Biochemist: A leucine stands out in this target's tail, between two prolines and a closing alanine and glycine pair. The protein is the molybdopterin synthase sulfur carrier subunit from Gemmatimonadota, and the binder is an antibody Fv, numbered sequentially along each chain.

The target: MLTSRLESAAIHVQLFARYADLLGAGSVELPAEGVATVGDVLARIRALPGGSDIGSGALVAVNLRQARPDQPVSPGDEVAVLPPLAGG

The starting binder: VH: QVQLVESGGGVVQPGRSLRLSCAASGFTFNNGEMHWVRQTPDRGLEWVAIIYLKKNIEFYADSVKGRFTISRDNYKNTLYLQMNSLRAEDTAVYFCAREDVLYRDDAIIDYWGQGTLVTVSS VL: DIQMTQSPSTLSASVGDRVTITCRASQSVRNYVAWYQQKPGKAPKLLIYKASTLQTGVPSRFSGSGSGTEFTLTISGLQPDDFVTYYCLQSESLITFGQGTKVEIK

Structural biologist: That is target Leu85. All structures and binding outcomes here are computed, not measured.

Biochemist: Heavy-chain Ile108, in CDR-H3, only grazes that leucine. What consequence does p.Ile108Gln have for binding?

Structural biologist: Binding is predicted to become stronger, making this mutant the current lead. Glutamine also just grazes the leucine, so any benefit seems indirect. Heavy-chain Glu33 now meets target Gly88 and heavy-chain Arg104 meets target Asp21, though heavy-chain Ile57 leaves target Ala61.

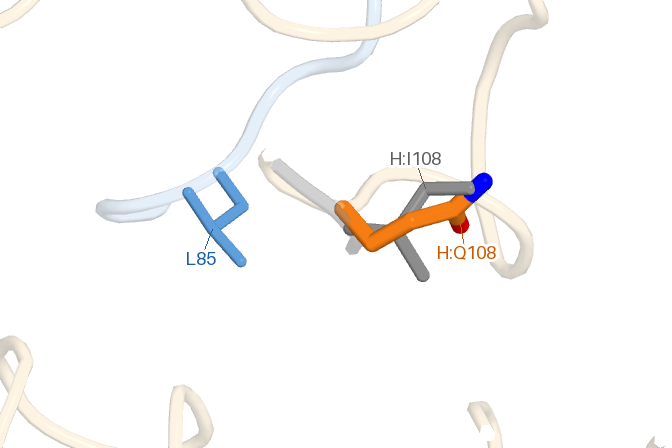
Heavy-chain p.Ile108Gln beside target Leu85, with the old side chain gray, the new one orange and target residues blue. Each close-up shows one of several predicted models, with close polar atoms joined by dashes; only those that persist from model to model count as bonds in the text.

Biochemist: Light-chain Ile95, in CDR-L3, rests against target Pro84 and Leu85. Does binding get worse or better with p.Ile95Tyr?

Structural biologist: Much worse, the prediction says. No reliable binding arrangement emerges, perhaps because the ring cannot fit beside the tail.

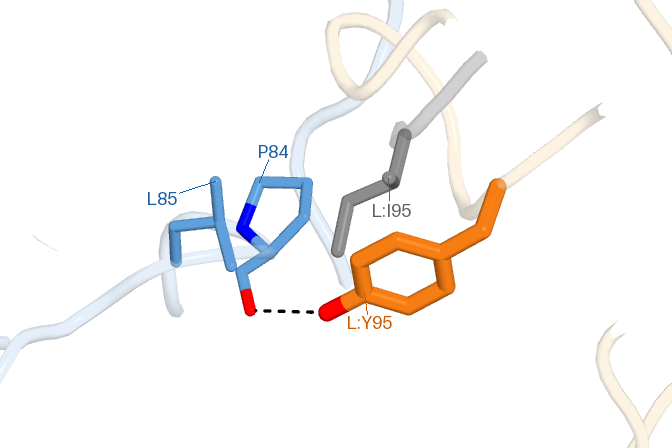
Light-chain p.Ile95Tyr with target Pro84 and Leu85.

Biochemist: Light-chain Leu94 touches target Gly57, and their backbones share a hydrogen bond. Is binding preserved, improved or reduced following p.Leu94Phe?

Structural biologist: Preserved in the model, so we keep leucine. Phenylalanine contacts target Gly57 and Leu59, but the backbone bond goes, as does a salt bridge from heavy-chain Asp62 to target Arg68. Gains and losses may cancel.

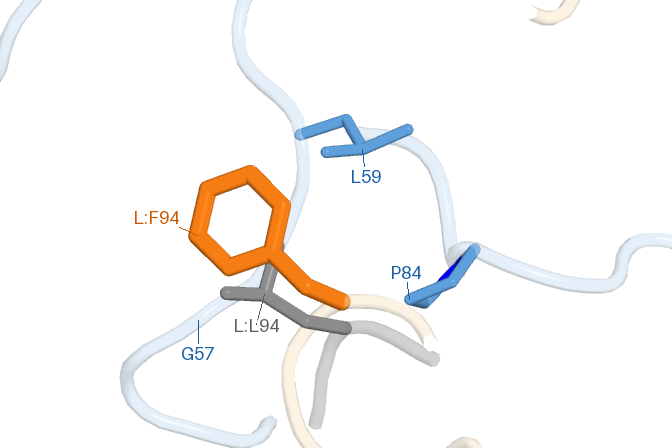
Light-chain p.Leu94Phe with target Gly57, Leu59 and Pro84.

Biochemist: Heavy-chain Ile109 leans on target Leu85. What's p.Ile109Phe likely to do to binding?

Structural biologist: Diminish it, by prediction. The ring keeps that contact, but although others form nearby, those with target Gly88 and Asp21 gained earlier disappear. Extra bulk may shift the tail.

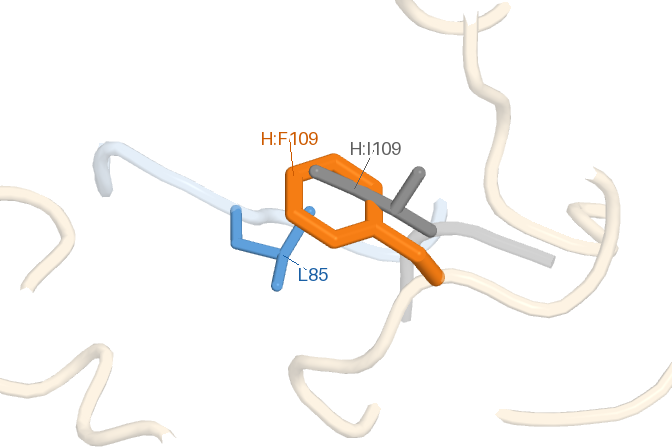
Heavy-chain p.Ile109Phe with target Leu85.

Biochemist: Light-chain Leu89 only brushes target Leu85. What follows from p.Leu89Arg?

Structural biologist: Predicted binding becomes far weaker. Arginine hardly reaches the leucine either, and heavy-chain Arg104 loses its packing against target Ala17 and Asp21. A charge in these greasy surroundings probably unsettles the neighbouring loops.

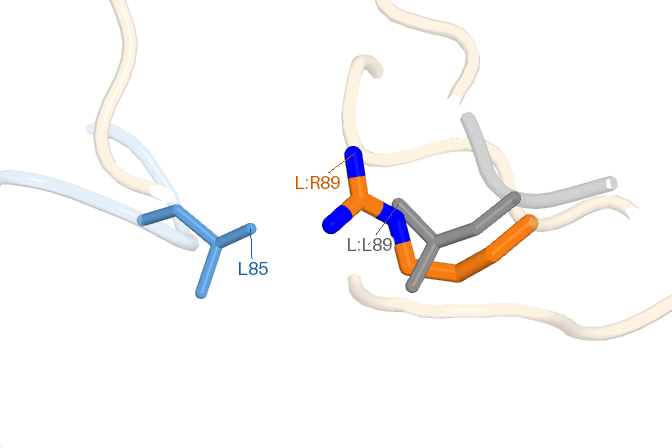
Light-chain p.Leu89Arg with target Leu85.

Biochemist: Heavy-chain Tyr52, in CDR-H2, covers target Leu82 and Ala86 and hydrogen-bonds to the backbone of target Pro83. Worse or better with p.Tyr52Asp?

Structural biologist: Far worse, as computed, with no dependable placement of the binder. A short, charged side chain presumably cannot cover this nonpolar patch.

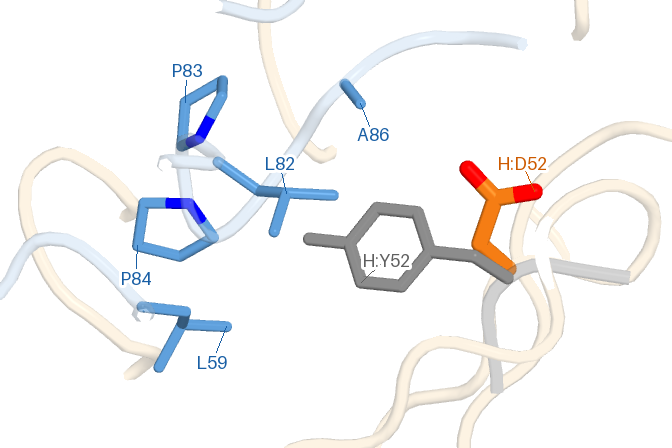
Heavy-chain p.Tyr52Asp, overlaid on the earlier design's pose, with target Leu82, Pro83 and Ala86.

Biochemist: Heavy-chain Lys55 lies against target Phe16. Is binding preserved, improved or reduced by p.Lys55Leu?

Structural biologist: Improved, in the prediction, and this becomes the current lead, retaining heavy-chain Gln108. Leucine keeps the contact, and heavy-chain Ile57 now reaches target Ala61 and Leu82. An uncharged, greasy side chain probably suits the aromatic ring better.

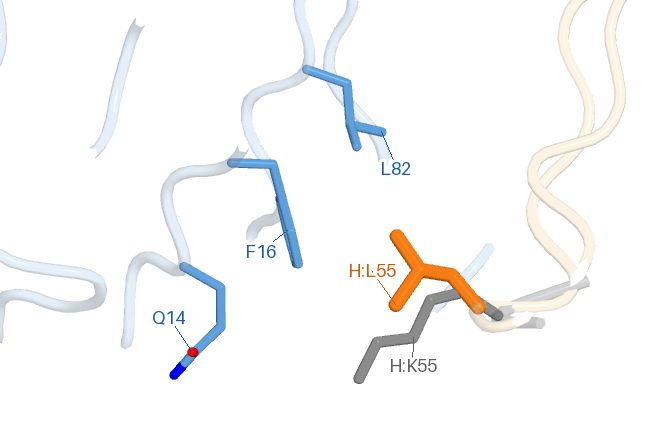
Heavy-chain p.Lys55Leu with target Gln14, Phe16 and Leu82.

Biochemist: Back to heavy-chain Tyr52, still on target Leu82, Pro83 and Ala86. What's p.Tyr52Phe likely to do?

Structural biologist: Little, the model suggests, so tyrosine stays. Phenylalanine gives up the hydrogen bond but holds target Leu82 and Ala86 and adds target Leu59. The ring apparently matters more than the hydroxyl.

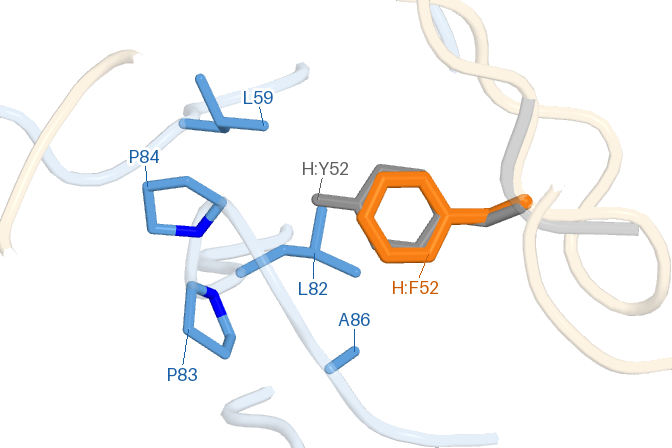
Heavy-chain p.Tyr52Phe with target Leu59, Leu82, Pro83 and Ala86.

Biochemist: And what consequence does heavy-chain p.Tyr52Trp have, with those same contacts in play?

Structural biologist: Modelled binding becomes weaker. Tryptophan touches target Leu59 and Leu82 but loses both target Ala86 and the hydrogen bond. The space seems sized for a single ring.

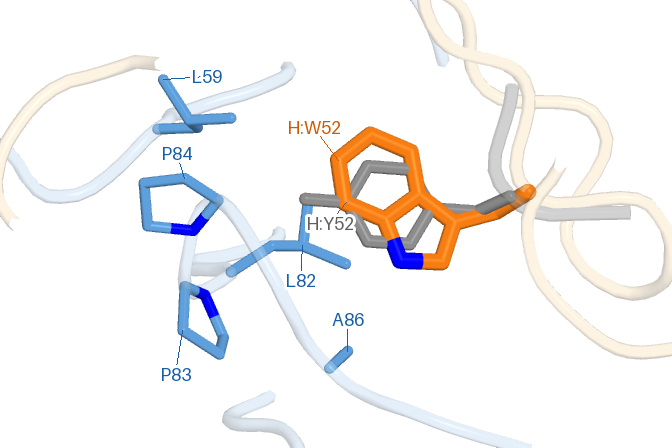
Heavy-chain p.Tyr52Trp with target Leu59, Leu82, Pro83 and Ala86.

Biochemist: Heavy-chain Tyr103 skims target Gly87. Does binding get worse or better with p.Tyr103Thr?

Structural biologist: Neither, by prediction, and the current lead stands. Threonine makes no lasting contact, which suggests the tyrosine contributes little.

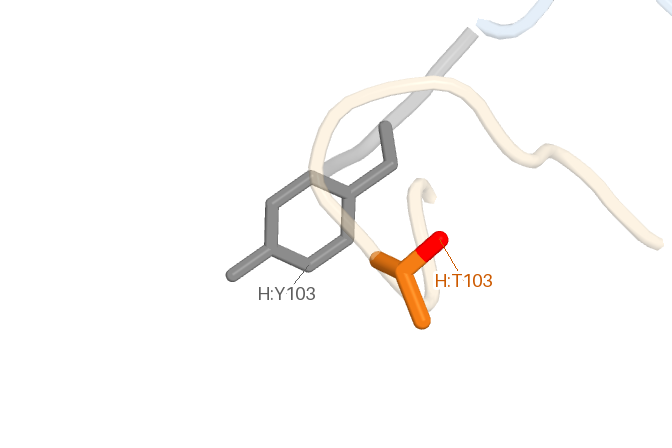
Heavy-chain p.Tyr103Thr, with the old binder overlaid on the new pose and no target residue close enough to draw.

Biochemist: Heavy-chain Val101 sits against target Gly87. Is binding preserved, improved or reduced following p.Val101Thr?

Structural biologist: It is predicted to be preserved, and valine stays. The similarly shaped threonine only brushes target Gly87 and Gly88, so close packing here seems dispensable.

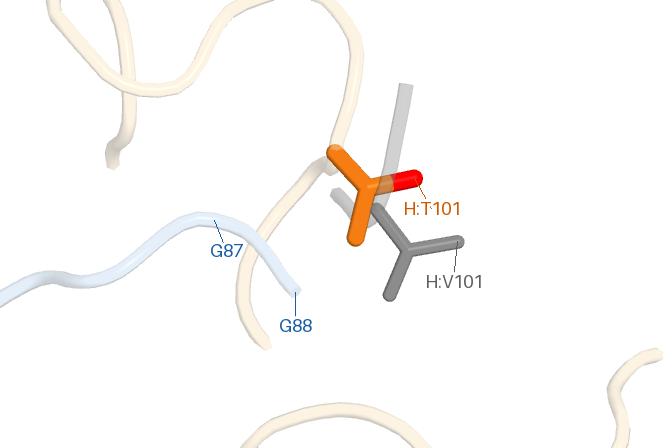
Heavy-chain p.Val101Thr with target Gly87 and Gly88.

Biochemist: Heavy-chain Phe59 spans target Leu59, Val60, Ala61, Gln66 and Leu82. What's p.Phe59Leu likely to do?

Structural biologist: Sharply diminish predicted binding. Of those partners, only target Leu59 and Gln66 remain, and the salt bridge between heavy-chain Arg104 and target Asp21 goes too. Leucine is hydrophobic but evidently too small for this broad surface.

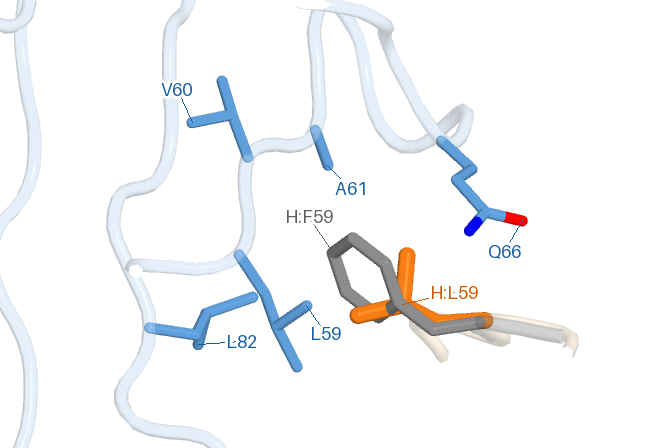
Heavy-chain p.Phe59Leu with target Leu59, Val60, Ala61, Gln66 and Leu82.

Biochemist: Heavy-chain Glu99 touches target Leu85 and hydrogen-bonds to the backbone of target Ala86 and Gly87. What is the consequence of p.Glu99Trp?

Structural biologist: Computed binding becomes weaker. Tryptophan keeps the leucine contact but loses both bonds, and heavy-chain Ala107 and Ile109 come off that leucine. It probably crowds its neighbours while lacking the carboxylate that holds the tail's amides.

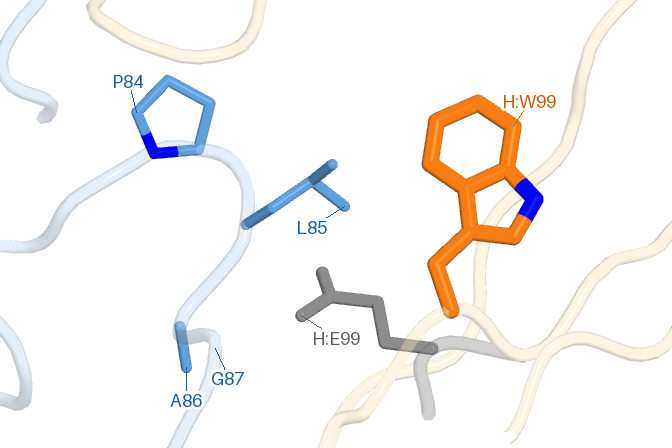
Heavy-chain p.Glu99Trp with target Leu85, Ala86 and Gly87.

Biochemist: Light-chain Ser93 nestles against target Gly57. Worse or better with p.Ser93Leu?

Structural biologist: Worse, the prediction indicates. Leucine still touches the glycine, and light-chain Arg30 gains a salt bridge to target Asp53, while heavy-chain Arg104 loses its bridge to target Asp21. The contacts offer no clear explanation.

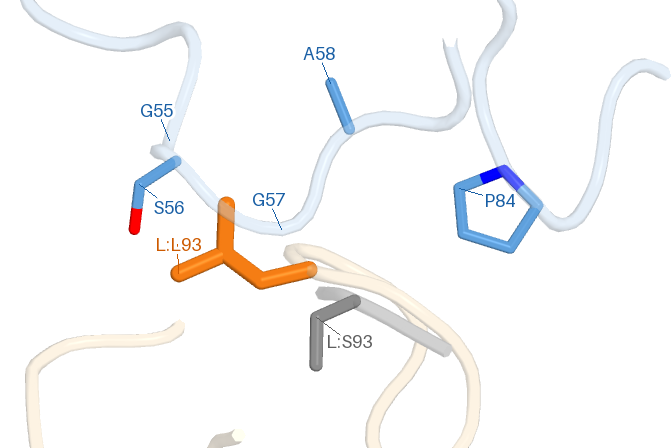
Light-chain p.Ser93Leu with target Gly55, Ser56 and Gly57.

Biochemist: Light-chain Arg30, in CDR-L1, hydrogen-bonds to the backbone of target Asp53 and sits near the like-charged target Arg18. Does p.Arg30Lys preserve, improve or reduce binding?

Structural biologist: It preserves modelled binding, so we retain arginine. Lysine keeps the bond and avoids the close approach of charges, which apparently costs little anyway.

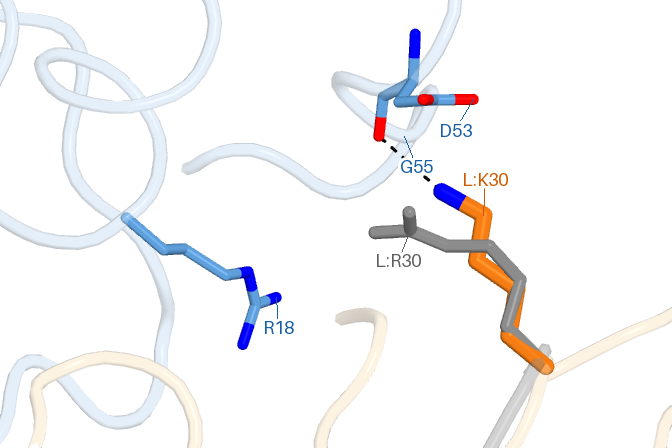
Light-chain p.Arg30Lys with target Arg18, Asp53 and Gly55.

Biochemist: Light-chain Ser91 also borders target Leu85. What's p.Ser91Gly likely to do?

Structural biologist: Diminish binding, according to the model. Glycine's backbone hydrogen-bonds to target Arg18, but the leucine contact vanishes. Removing even this small side chain may leave a gap or loosen the loop.

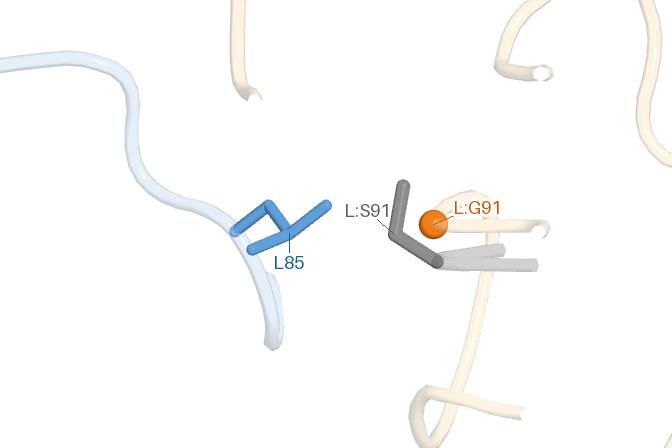
Light-chain p.Ser91Gly with target Leu85.

Biochemist: Heavy-chain Ile57 fits against target Ala61, Leu64 and Leu82. What consequence does p.Ile57Leu have?

Structural biologist: Predicted binding becomes weaker, although leucine keeps all three partners and contacts elsewhere shift only modestly. Branching may matter, but the contacts do not settle it.

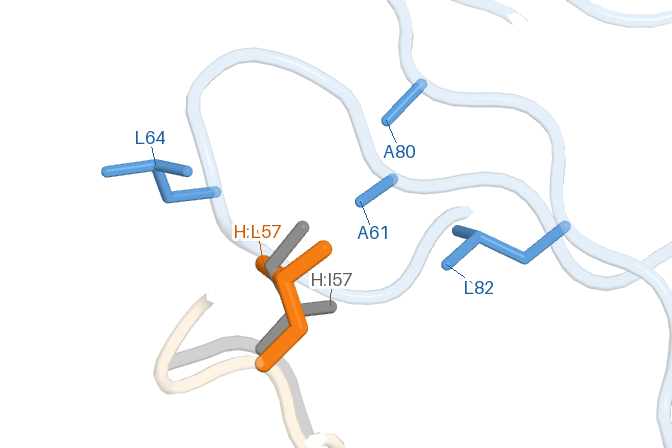
Heavy-chain p.Ile57Leu with target Ala61, Leu64 and Leu82.

Biochemist: Returning to heavy-chain Val101 on target Gly87, is binding worse or better with p.Val101Asn?

Structural biologist: Neither, in the prediction, so valine remains. Asparagine keeps the contact. As with threonine, this position seems to tolerate a small polar residue.

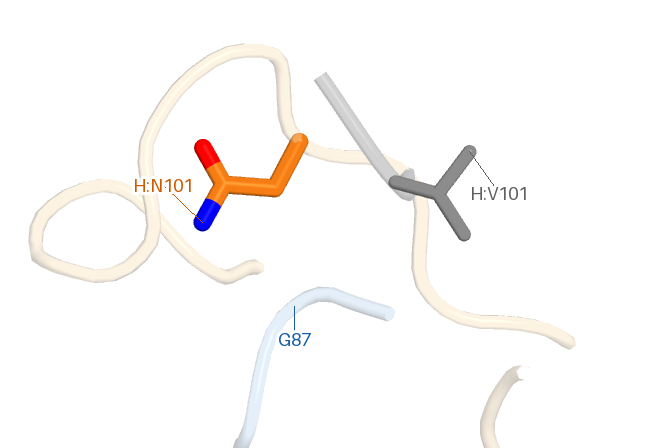
Heavy-chain p.Val101Asn beside target Gly87, with the old binder overlaid on the new pose.

Biochemist: Which design comes out best overall?

Structural biologist: The one carrying heavy-chain p.Lys55Leu/p.Ile108Gln. It is predicted to bind far better than the starting design, though confidence in its interface is only moderate.

Its sequence: VH: QVQLVESGGGVVQPGRSLRLSCAASGFTFNNGEMHWVRQTPDRGLEWVAIIYLKLNIEFYADSVKGRFTISRDNYKNTLYLQMNSLRAEDTAVYFCAREDVLYRDDAQIDYWGQGTLVTVSS VL: DIQMTQSPSTLSASVGDRVTITCRASQSVRNYVAWYQQKPGKAPKLLIYKASTLQTGVPSRFSGSGSGTEFTLTISGLQPDDFVTYYCLQSESLITFGQGTKVEIK

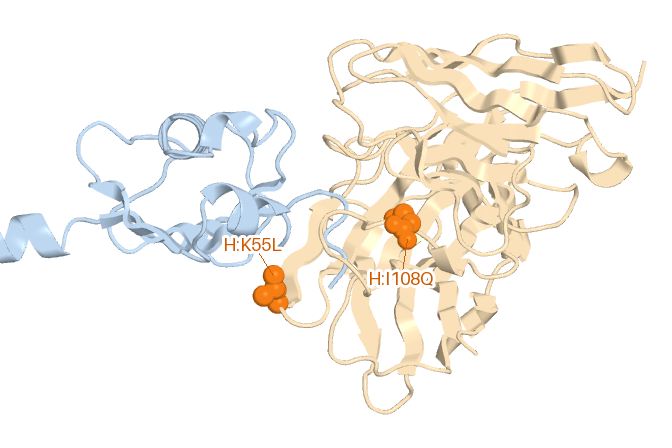
The whole final complex, with the target pale blue, the binder pale orange and the side chains of heavy-chain p.Lys55Leu/p.Ile108Gln as orange spheres.

Biochemist: So what does this target want from a binder?

Structural biologist: The predictions favor a close fit in two places. Around target Leu85, they prefer aliphatic residues at heavy-chain 109 and light-chain 89 and 95, serine at light-chain 91, and heavy-chain Glu99 holding the tail's backbone. Nearby, glutamine does better than isoleucine at heavy-chain 108.

Across the hydrophobic face formed by target Phe16, Leu59, Ala61 and Leu82, they favor single aromatic rings at heavy-chain 52 and 59, isoleucine at heavy-chain 57 and leucine at heavy-chain 55.

Heavy-chain 101 and 103 and light-chain 30 and 94 tolerate the mutations tried, without predicted gain. The models argue against large rings or added positive charge around target Leu85, leucine at light-chain 93, and replacing either CDR-H2 ring with a smaller, nonaromatic side chain.